# Reading an antibody interface with UPF0235 protein ENG29_02130

The target is the bacterial UPF0235 protein ENG29_02130, or possibly one domain of it: MAEVNVRVYPGSAIGSIKEATDTIIRIAIKEQAREGKANRALISFLSKALSIPKSRITIVRGNKSRDKVIRIEALRIEEIINRLNKKMKP

The starting antibody Fv: VH: QVQLQESGPGLVKPSETLSLTCTVSGGSFSFASWSWIRQPPGKGLEWIGYIYNSVLTKYNPSLKSRVTISVDTAKNQFSLNLNSVTAADTAVYYCARFTRTGTYVVGKSKYSAVWGQGTPVTVSS VL: DIVMTQSPLSLPVTPGEPASMSCRSSQSLLLADGENLLDWYLQKPGQSPQLLIYLASNRASGVSDRFSGSGSGTNFTLKISRVEAEDVGVYYCMQSLHTPYTFGPGTKVDIK

In silico complex, binder last:
């Protein structure tokens, strides 16, 4: 189980991973910063990018903020970073 | 522990490419930020860019895409190429490794920073 | 770009006395987990920079407990409880929240 800092960029033209290091993960999503909608989109994006069920992804801090702490169950930080970095390669 | 040593030419002509290599001993390239920083004579420090986890690159936009940072894991090296240099690129160039180490729990990370000794580069006719 | 400023730019000190310097950022450096991505470096004459303080308040390995860092958001302070001659050099703060990573202009500490 790992807890990671995530900065969200809502209302972007394309959903993407802008950066993924052991310090911070930066994710652009298409959805606007409306309560609940952007958060559900973020969880769906991470679920797909990490190939894990949504139930293993929890926003533990920053529900109403672009700056969040996200808990990801049953993955080590190194594997999270590796999977996200692979999704960034052309 | 990890040790870094810069190498490369100390003199480069204007309009040419500056190429520097940082040789790394005692460490892995994984999960670290492998950075270049420079310091013009008598001035402060300027971050040039990094390569993280051998794949993610970020560069200072002030260098107008003249910069490339790459890793050669077989040689335990990472490199800086800076194209089309001018006198303004005269500086001491440092390579550095930045990493979080120890038990990874939010709020309990340890940072580590190791710098090379620096290599002076002069851009002159 | 996040602009970093430091004051004073020149700090003459007397050995045995405390010293204090500040660093300010144009944007908050605070992460959601409560940490600030602000580091302090010392560059002694003729040497490469060495890490003193990371994440605003944590001493790096091997750094004397005479050094302490504090602050959050946009305003940070480095203190030396009792200055020694070996503390001479330029102190830089650095932010690593947004690329390009940026350094302050430095505070030059000299013995009076």
């Amino acid at each position: 189980m790992a807890e990671v800092n995530v900065r969200v960029y809502p209302g972007s033209a394309i959903g993407s991973i802008k950066e993924a290091t052991d310090t911070i993960i930066r994710i652009a999503i298409k959805e606007q910063a409306r309560e609940g909608k952007a958060n559900r989109a973020l969880i769906s994006f991470l679920s797909k990018a990490l190939s894990i069920p949504k139930s293993r992804i929890t926003i533990v801090r920053g529900n109403k903020s672009r700056d969040k702490v996200i808990r990801i169950e049953a993955l080590r930080i190194e594997e999270i970073i590796n999977r996200l970095n692979k999704k960034m390669k052309p | 522990q990890v040790q870094l040593q810069e190498s490369g030419p100390g003199l480069v002509k204007p309009s040419e490419t500056l190429s520097l290599t940082c040789t790394v001993s005692g460490g892995s390239f994984s999960f670290a930020s492998w950075s270049w920083i420079r310091q013009p004579p008598g001035k402060g420090l300027e971050w040039i860019g990094y390569i993280y986890n051998s794949v993610l690159t970020k560069y200072n936009p002030s260098l107008k895409s003249r910069v490339t940072i790459s890793v050669d894991t077989a040689k335990n090296q990472f490199s800086l190429n800076l194209n089309s240099v001018t006198a303004a690129d005269t500086a001491v160039y440092y390579c550095a490794r930045f990493t979080r180490t120890g038990t990874y729990v939010v709020g309990k990370s340890k940072y580590s920073a190791v710098w090379g000794q620096g290599t002076p580069v002069t851009v002159s006719s | 770009d996040i602009v970093m400023t430091q004051s004073p730019l020149s700090l003459p000190v007397t050995p045995g006395e405390p010293a204090s310097m500040s660093c300010r950022s144009s944007q908050s450096l605070l992460l959601a987990d409560g940490e600030n991505l602000l580091d302090w470096y010392l560059q002694k004459p003729g040497q490469s920079p060495q890490l003193l303080i990371y994440l605003a308040s944590n001493r790096a390995s091997g750094v004397s407990d005479r050094f302490s860092g504090s602050g959050s958001g946009t305003n940070f302070t480095l203190k030396i409880s009792r200055v020694e001659a070996e503390d001479v050099g330029v102190y830089y703060c650095m932010q690593s929240l947004h690329t390009p990573y940026t350094f302050g202009p430095g505070t030059k500490v000299d013995i009076k």

The site centres on the target's Lys18 to Arg26 segment, which runs from a strand through a loop at Asp22 and Thr23 into another strand. VH also meets a helical surface including Glu78, Ile81, Asn82 and Asn85, while VL meets the strand residues Asn5, Arg61, Asp67 and Lys68.

Binder residues carry a VH or VL label, and numbering is sequential along each chain, not by an antibody scheme. Every structure and binding outcome here is computed rather than measured. Each trial modifies the template, meaning the best design so far, and because substitutions come in groups, an outcome belongs to the whole group.

## The VL loops and CDR-H2

Trial 1 makes VH V55Q with VL D33L and H98W, and the binder carrying them is predicted to be impaired relative to the starting template. VH Val55 rests against target Asn85, which the glutamine only grazes. VL Leu33 keeps a backbone hydrogen bond to target Asn5 and adds packing on Val69, but loses the side-chain bond to Asn5 and the backbone bond to Arg61. VL Trp98 trades a hydrogen bond to target Arg26 for packing against Tyr9 and Arg26. The added packing apparently does not repay the combined losses, and the template stays.

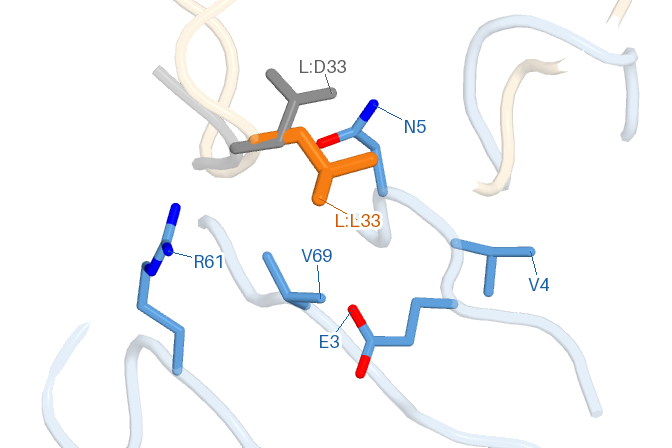
VL D33L near target Asn5, Arg61 and Val69, with the old side chain gray, the new one orange and target residues blue. Only one of the repeated predictions is pictured each time, with dashes for its possible hydrogen bonds; only those that persist from model to model count as bonds in the text.

In trial 2, VH Y50H, N53E and V55L likely disfavor complex formation by a wide margin. In the template, these positions respectively hydrogen-bond to target Glu19, hydrogen-bond to Asn82 and lie against Asn85. The variant cannot be placed reliably on the target, so its contacts offer no explanation.

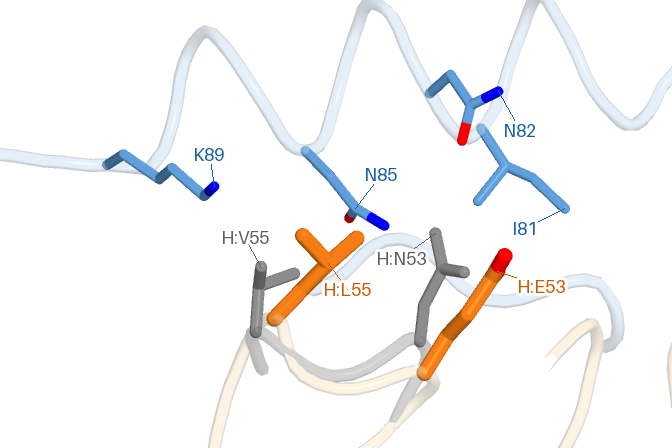
VH N53E and V55L, laid onto the template's pose, near target Ile81, Asn82 and Asn85.

## CDR-H1 and the tip of CDR-L1

Trial 3 concerns VH S33K and T101L with VL A32P: predicted binding improves. VH Ser33 has no consistent partner, whereas the longer lysine lies against target Thr21 and hydrogen-bonds to Thr23. VL Pro32 keeps alanine's contacts with target Arg61, Asp67 and Lys68 and adds packing on Asn5. Proline restricts the backbone, so it may also steady the loop. VH Leu101, like the threonine, makes no lasting contact. Elsewhere, VH Tyr52 gains target Ile81 and VH Tyr50 loses its bond to target Glu19. All three substitutions enter the template.

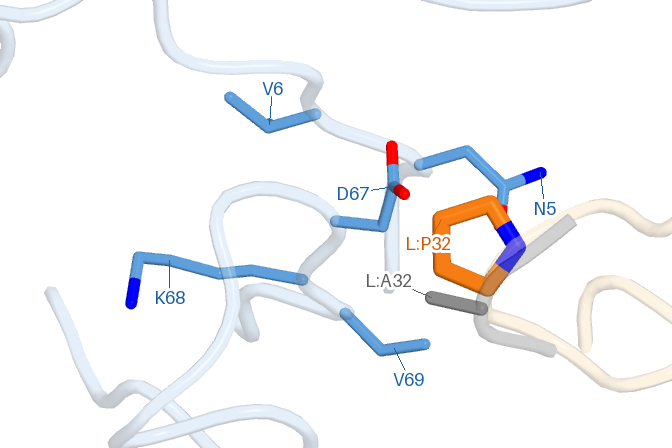
VL A32P beside target Asn5, Asp67 and Lys68.

In trial 4, VH F31P and Y52N produce far looser predicted binding than the template. VH Phe31 covers target Glu78, Ile81 and Asn82, while VH Tyr52 spans target Thr21 and Ile81 and bonds to the Asp22 backbone. No dependable pose emerges, but removing both aromatic rings plausibly strips much of the packing from the helical surface.

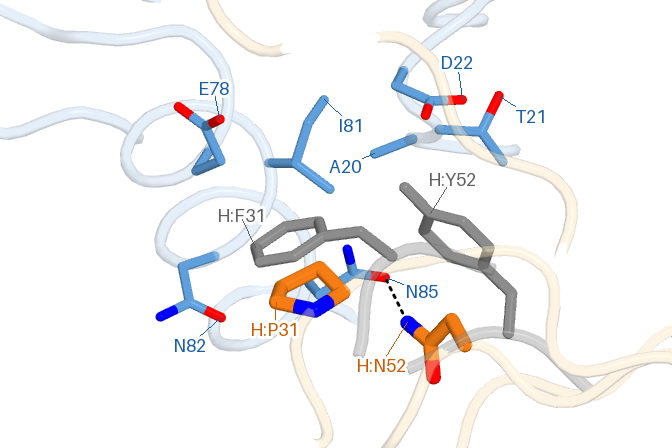
VH Y52N and F31P with target Thr21, Asp22, Glu78 and Ile81.

Under trial 5's VH L56K and Y104F with VL L31G, interaction is expected to be strongly disfavored. In the template, VH Leu56 meets target Met88, VL Leu31 meets target Asn5, and VH Tyr104 only brushes target Glu3. Losing two packing leucines is a reasonable suspect, though the variant's placement is too uncertain to confirm it.

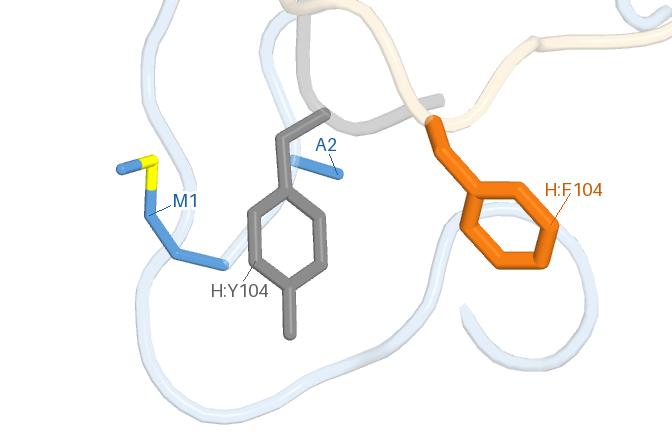
VH Y104F, laid onto the template's pose, near target Met1 and Ala2.

Once VL P32K and G34E are made in trial 6, the modelled interaction is severely undermined. VL Lys32 lies along target Arg61, Asp67, Lys68 and Val69, and VL Glu34 forms a salt bridge with target Arg61, which the glycine hardly reaches. However, proline's contact with target Asn5 disappears, as does the backbone bond from VL Asp33 to target Arg61. Proline and glycine both have unusual backbone preferences, so replacing them may cost more in loop shape than a salt bridge returns.

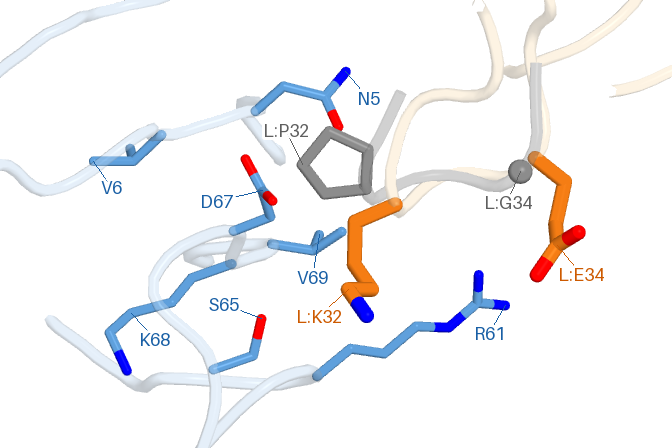
VL P32K and G34E with target Asn5, Arg61, Asp67 and Lys68.

Carrying VH F31P with VL L31F and D33E, the trial 7 binder is predicted to be greatly impaired. The substitutions remove the VH ring from the helical surface and enlarge two VL side chains that sit against target Asn5. Either side could be responsible, and there is no trustworthy pose to decide between them.

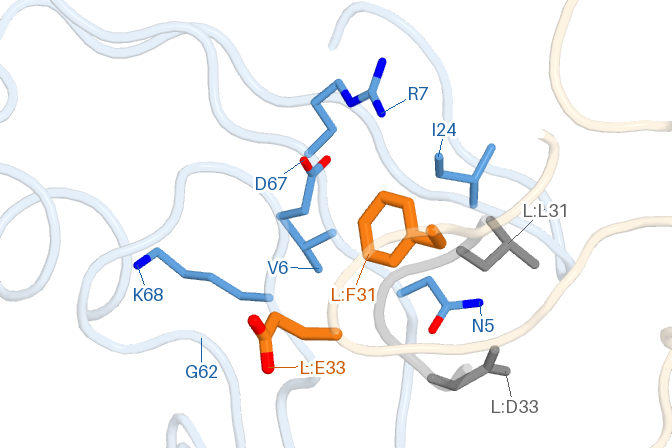
VL L31F and D33E near target Asn5, Ile24 and Asp67.

In trial 8, VH F31K, K33Q and L101N likely disfavor complex formation heavily. VH Lys31 retains packing only on target Glu78 and brings its positive charge close to Arg76, suggesting both lost hydrophobic contact and repulsion. VH Gln33 leaves target Thr21 and Thr23 to bond with Asp22, while VH Asn101 has no steady partner. VL His98 also loses its bond to target Arg26.

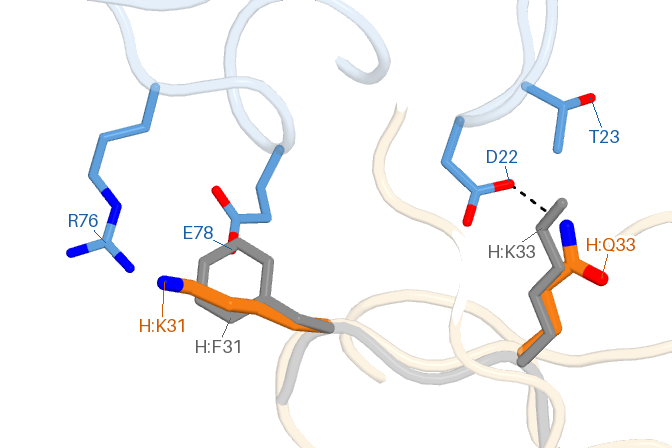
VH F31K and K33Q near target Asp22, Thr23, Arg76 and Glu78, with the old binder laid onto the new pose.

Trial 9 examines VH K33H and Y104R: computed binding holds about level. VH His33 keeps the packing on target Thr21 without the bond to Thr23, and VH position 104 skims target Glu3 either way. VH Lys58 loses its contacts with target Lys18 and Glu19, so some contacts appear dispensable in this setting. The template is unchanged.

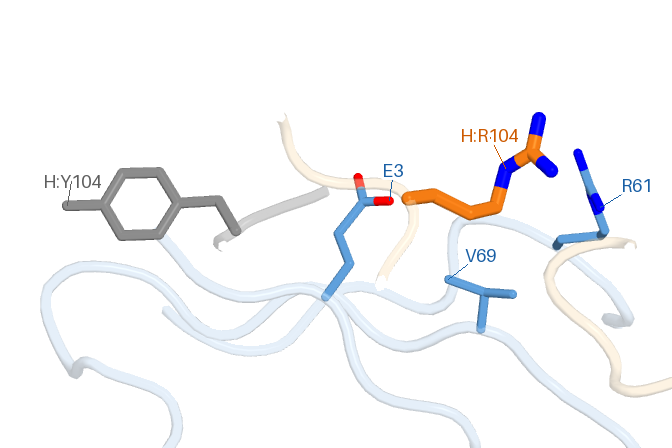
VH Y104R near target Glu3, Arg61 and Val69, with the old binder laid onto the new pose.

## Around target Met88 and Asn5

In trial 10, VH L56Q and VL D33N produce tighter predicted binding than the template. VH Gln56 preserves leucine's contact with target Met88, adds packing on Glu19, and hydrogen-bonds to Asn85 and the Ala20 backbone. An amide can both donate and accept hydrogen bonds, which may suit this partly polar spot between strand and helix. VL Asn33 keeps its packing and backbone bond at target Asn5, but gives up the side-chain bond there and the backbone bond to Arg61. The visible gains lie in VH, though neither change is tested alone. Both join the template.

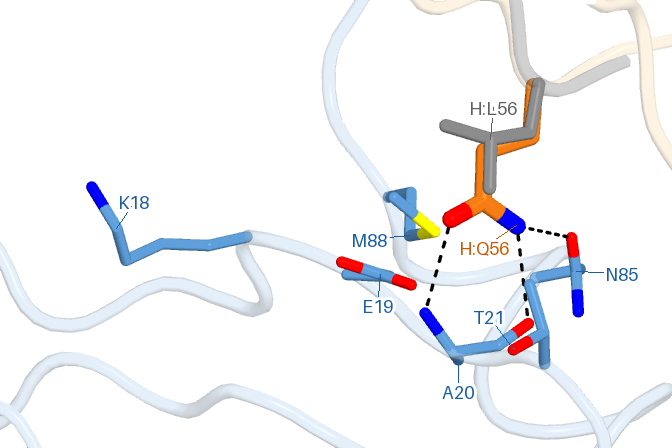
VH L56Q among target Glu19, Ala20, Asn85 and Met88.

With trial 11's VH F31Y and Y111D plus VL L31W, interaction is expected to be sharply disfavored. VH Phe31 already lies against the helical surface and VL Leu31 against target Asn5 and Ile24, while VH Tyr111 has no regular contact. An added hydroxyl or a bulky indole might crowd these sites, but without a reliable model that remains a guess.

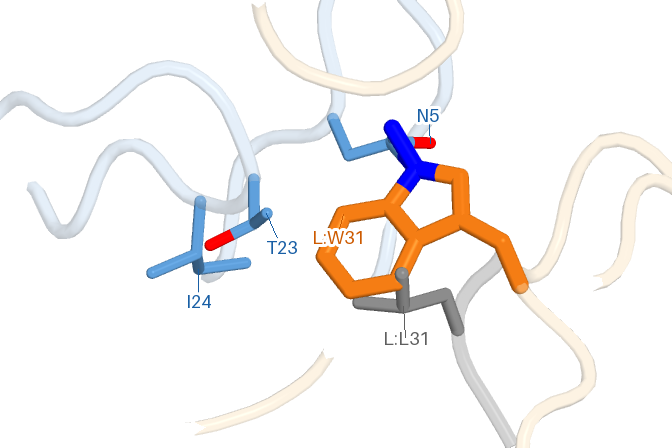
VL L31W beside target Asn5, Thr23 and Ile24.

Once trial 12 introduces VH V55H with VL P32E and L37Y, the predicted interaction is much weakened. VH His55 exchanges packing on target Asn85 for a bond to the Met88 backbone, and VL Tyr37 still meets target Thr23. VL Glu32 keeps the backbone bond to target Arg61 but packs only against Asp67, another acid, and VL Asn33 loses its backbone bond to target Asn5. A less well seated CDR-L1 is one plausible cause.

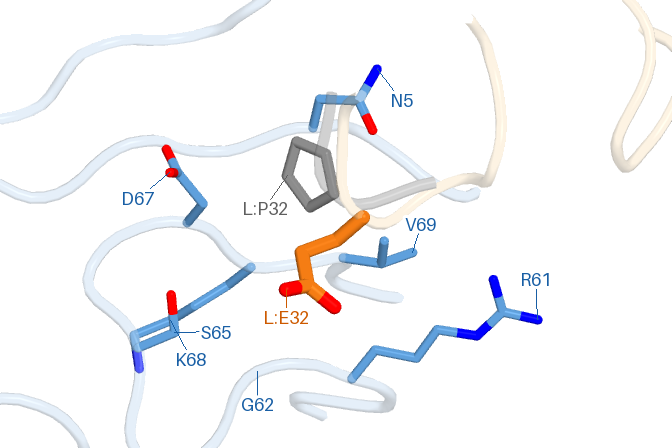
VL P32E with target Asn5, Arg61, Asp67 and Lys68.

Carrying VH Q56M and Y104I with VL P32D, the trial 13 binder is modelled as badly impaired. VH Met56 touches target Glu19, Thr21 and Met88 but lacks both of glutamine's hydrogen bonds. VH Ile104 loses the tyrosine's contact with target Ile77. VL Asp32 retains only target Asp67, and VL Asn33 again loses its bond to target Asn5. Both chains give up contacts, so the cost may be shared.

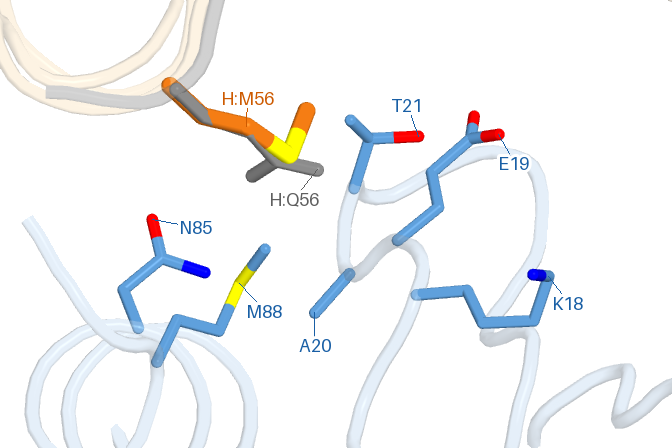
VH Q56M among target Glu19, Ala20, Thr21, Asn85 and Met88.

## The target's Asp22–Thr23 loop and its flanks

In trial 14, VH S30R, R100Y and A113G likely favor complex formation. VH Arg30 hydrogen-bonds to target Asn82, where serine has no steady contact. VH Tyr100 replaces two hydrogen bonds to target Asp22 with packing across Asp22 and Thr23, suggesting that this loop accepts a broad ring. VH position 113 has no stable partner before or after. Target Asn85 now bonds to VH Asn53 instead of VH Gln56, VH Phe31 leaves target Asn82, and VL Leu31 gains target Thr23. This variant becomes the template.

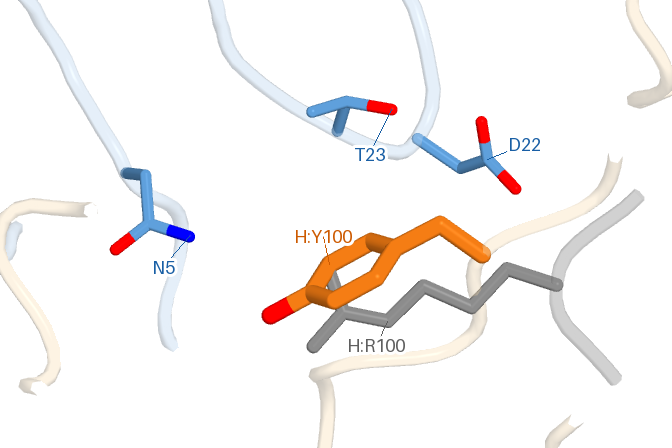
VH R100Y beside target Asn5, Asp22 and Thr23.

Trial 15 turns to VH K33I and Y100F: predicted binding worsens greatly. VH Ile33 loses lysine's contacts with target Thr21 and Thr23, and VH Phe100 keeps target Thr23 but not Asp22. Shorter, wholly nonpolar side chains may cover this polar loop poorly. VH Tyr50 regains its bond to target Glu19, while VH Asn53 loses its bond to target Asn85.

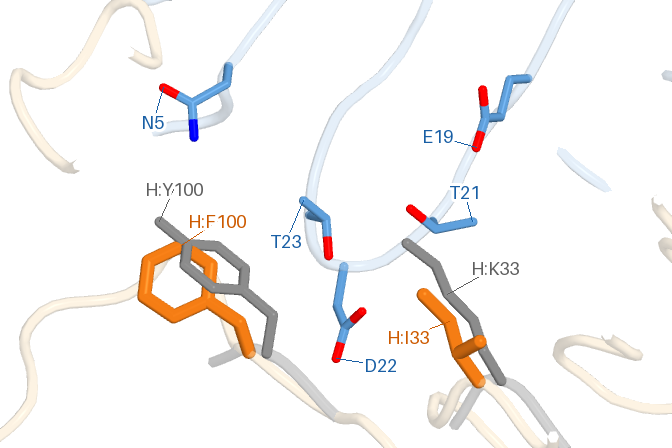
VH Y100F and K33I with target Thr21, Asp22 and Thr23.

In trial 16, VH Y50F with VL L31K and L97V produces looser computed binding. VH Phe50 settles against target Thr21, and VL Val97 preserves the backbone bond to target Arg26. VL Lys31 keeps target Asn5 but loses Thr23 and Ile24, and it places a positive charge near Arg26. That looks like the main liability, although several VH contacts also rearrange.

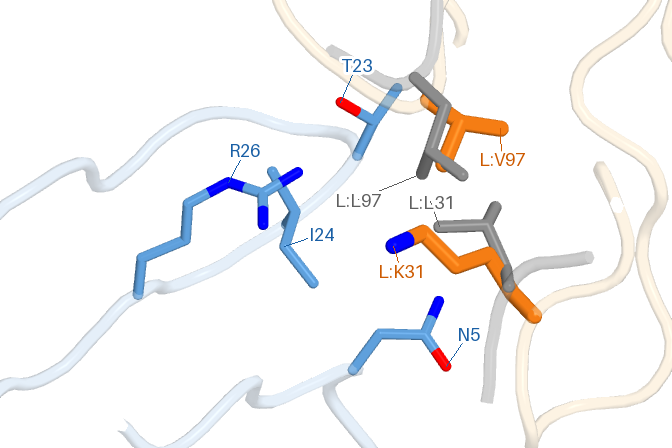
VL L31K and L97V near target Asn5, Thr23, Ile24 and Arg26.

Under trial 17's VH Y52W and T99S with VL L97V, interaction is expected to be essentially unaffected. VH Trp52 keeps the packing on target Thr21 and Ile81, rests against Asp22, and hydrogen-bonds to Asn85 instead of the Asp22 backbone. VH Ser99 only grazes target Asp22, and VL Val97 keeps its backbone bond. VH Lys33 gains a salt bridge to target Asp22, while VH Gln56 and Lys58 lose bonds to the target backbone. Gains and losses seem to cancel, and the template stays.

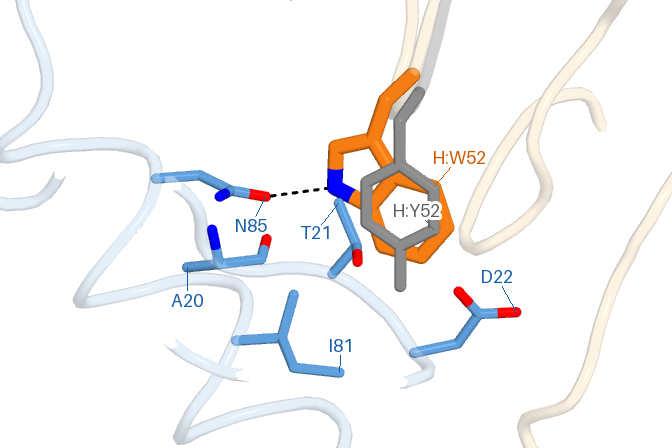
VH Y52W among target Thr21, Asp22, Ile81 and Asn85.

Once VL P32S, N33Q and L97A are made in trial 18, the modelled interaction is greatly undermined. VL Ser32 keeps the backbone bond to target Arg61 but none of proline's packing. VL Gln33 adds contacts with target Glu3 and Val69, while VL Ala97 loses target Arg26. The pose also shifts, which may explain how a side-chain substitution ends up costing a backbone bond.

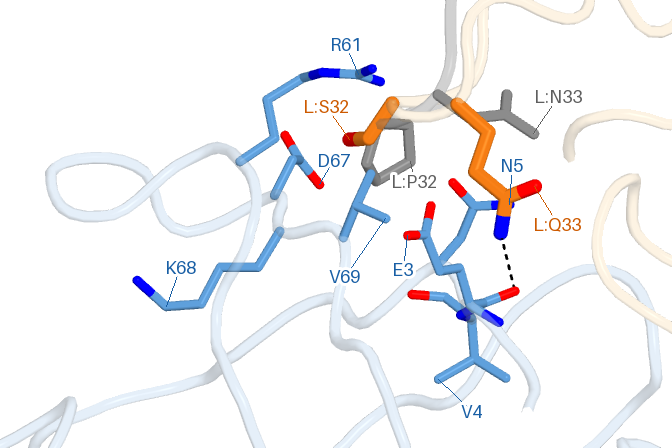
VL P32S and N33Q with target Glu3, Asn5, Arg61 and Val69.

## What the whole site asks of a binder

The best design is the trial 14 variant, predicted to bind far better than the start. It carries VH S30R, S33K, L56Q, R100Y, T101L and A113G, with VL A32P and D33N.

Its sequence: VH: QVQLQESGPGLVKPSETLSLTCTVSGGSFRFAKWSWIRQPPGKGLEWIGYIYNSVQTKYNPSLKSRVTISVDTAKNQFSLNLNSVTAADTAVYYCARFTYLGTYVVGKSKYSGVWGQGTPVTVSS VL: DIVMTQSPLSLPVTPGEPASMSCRSSQSLLLPNGENLLDWYLQKPGQSPQLLIYLASNRASGVSDRFSGSGSGTNFTLKISRVEAEDVGVYYCMQSLHTPYTFGPGTKVDIK

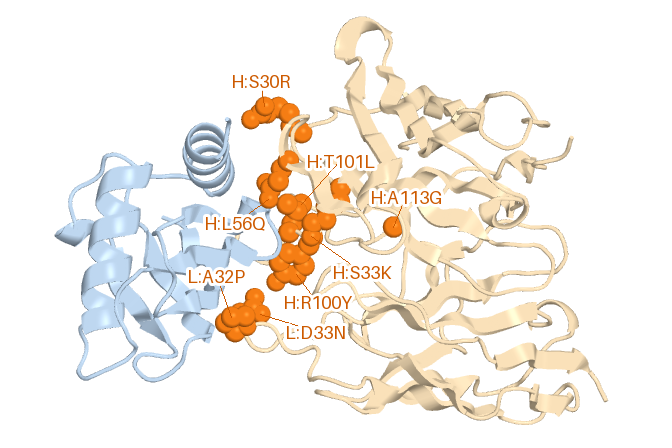
The final complex, with the target pale blue, the binder pale orange and side chains that differ from the start as orange spheres.

These preferences are inferred from grouped substitutions. On the target's helical surface, the predictions favor aromatic packing from VH Phe31 and VH Tyr52, with tryptophan tolerated at the latter. Polar partners surround those rings: VH Arg30, Asn53 and Lys108 meet target Asn82, Asn85 and Glu78, respectively.

Along the target's central strand and loop, they favor side chains with reach and a polar end. VH Gln56 and Lys58 bond to the target backbone, while VH Lys33 (with histidine tolerated) and VH Tyr100 cover target Thr21 to Thr23.

In VL, they favor compact packing around target Asn5 from VL Leu31, Pro32 and Asn33, with VL Leu37 on target Thr23. VL His98 and the VL Leu97 backbone hold target Arg26.

The predictions argue against lysine at VH 31 or VL 31, each near a target arginine, and against acids at VL 32 beside target Asp67. More broadly, every variant replacing VH Phe31, VL Leu31 or VL Pro32 is predicted to bind less well, even when it gains attractive contacts elsewhere.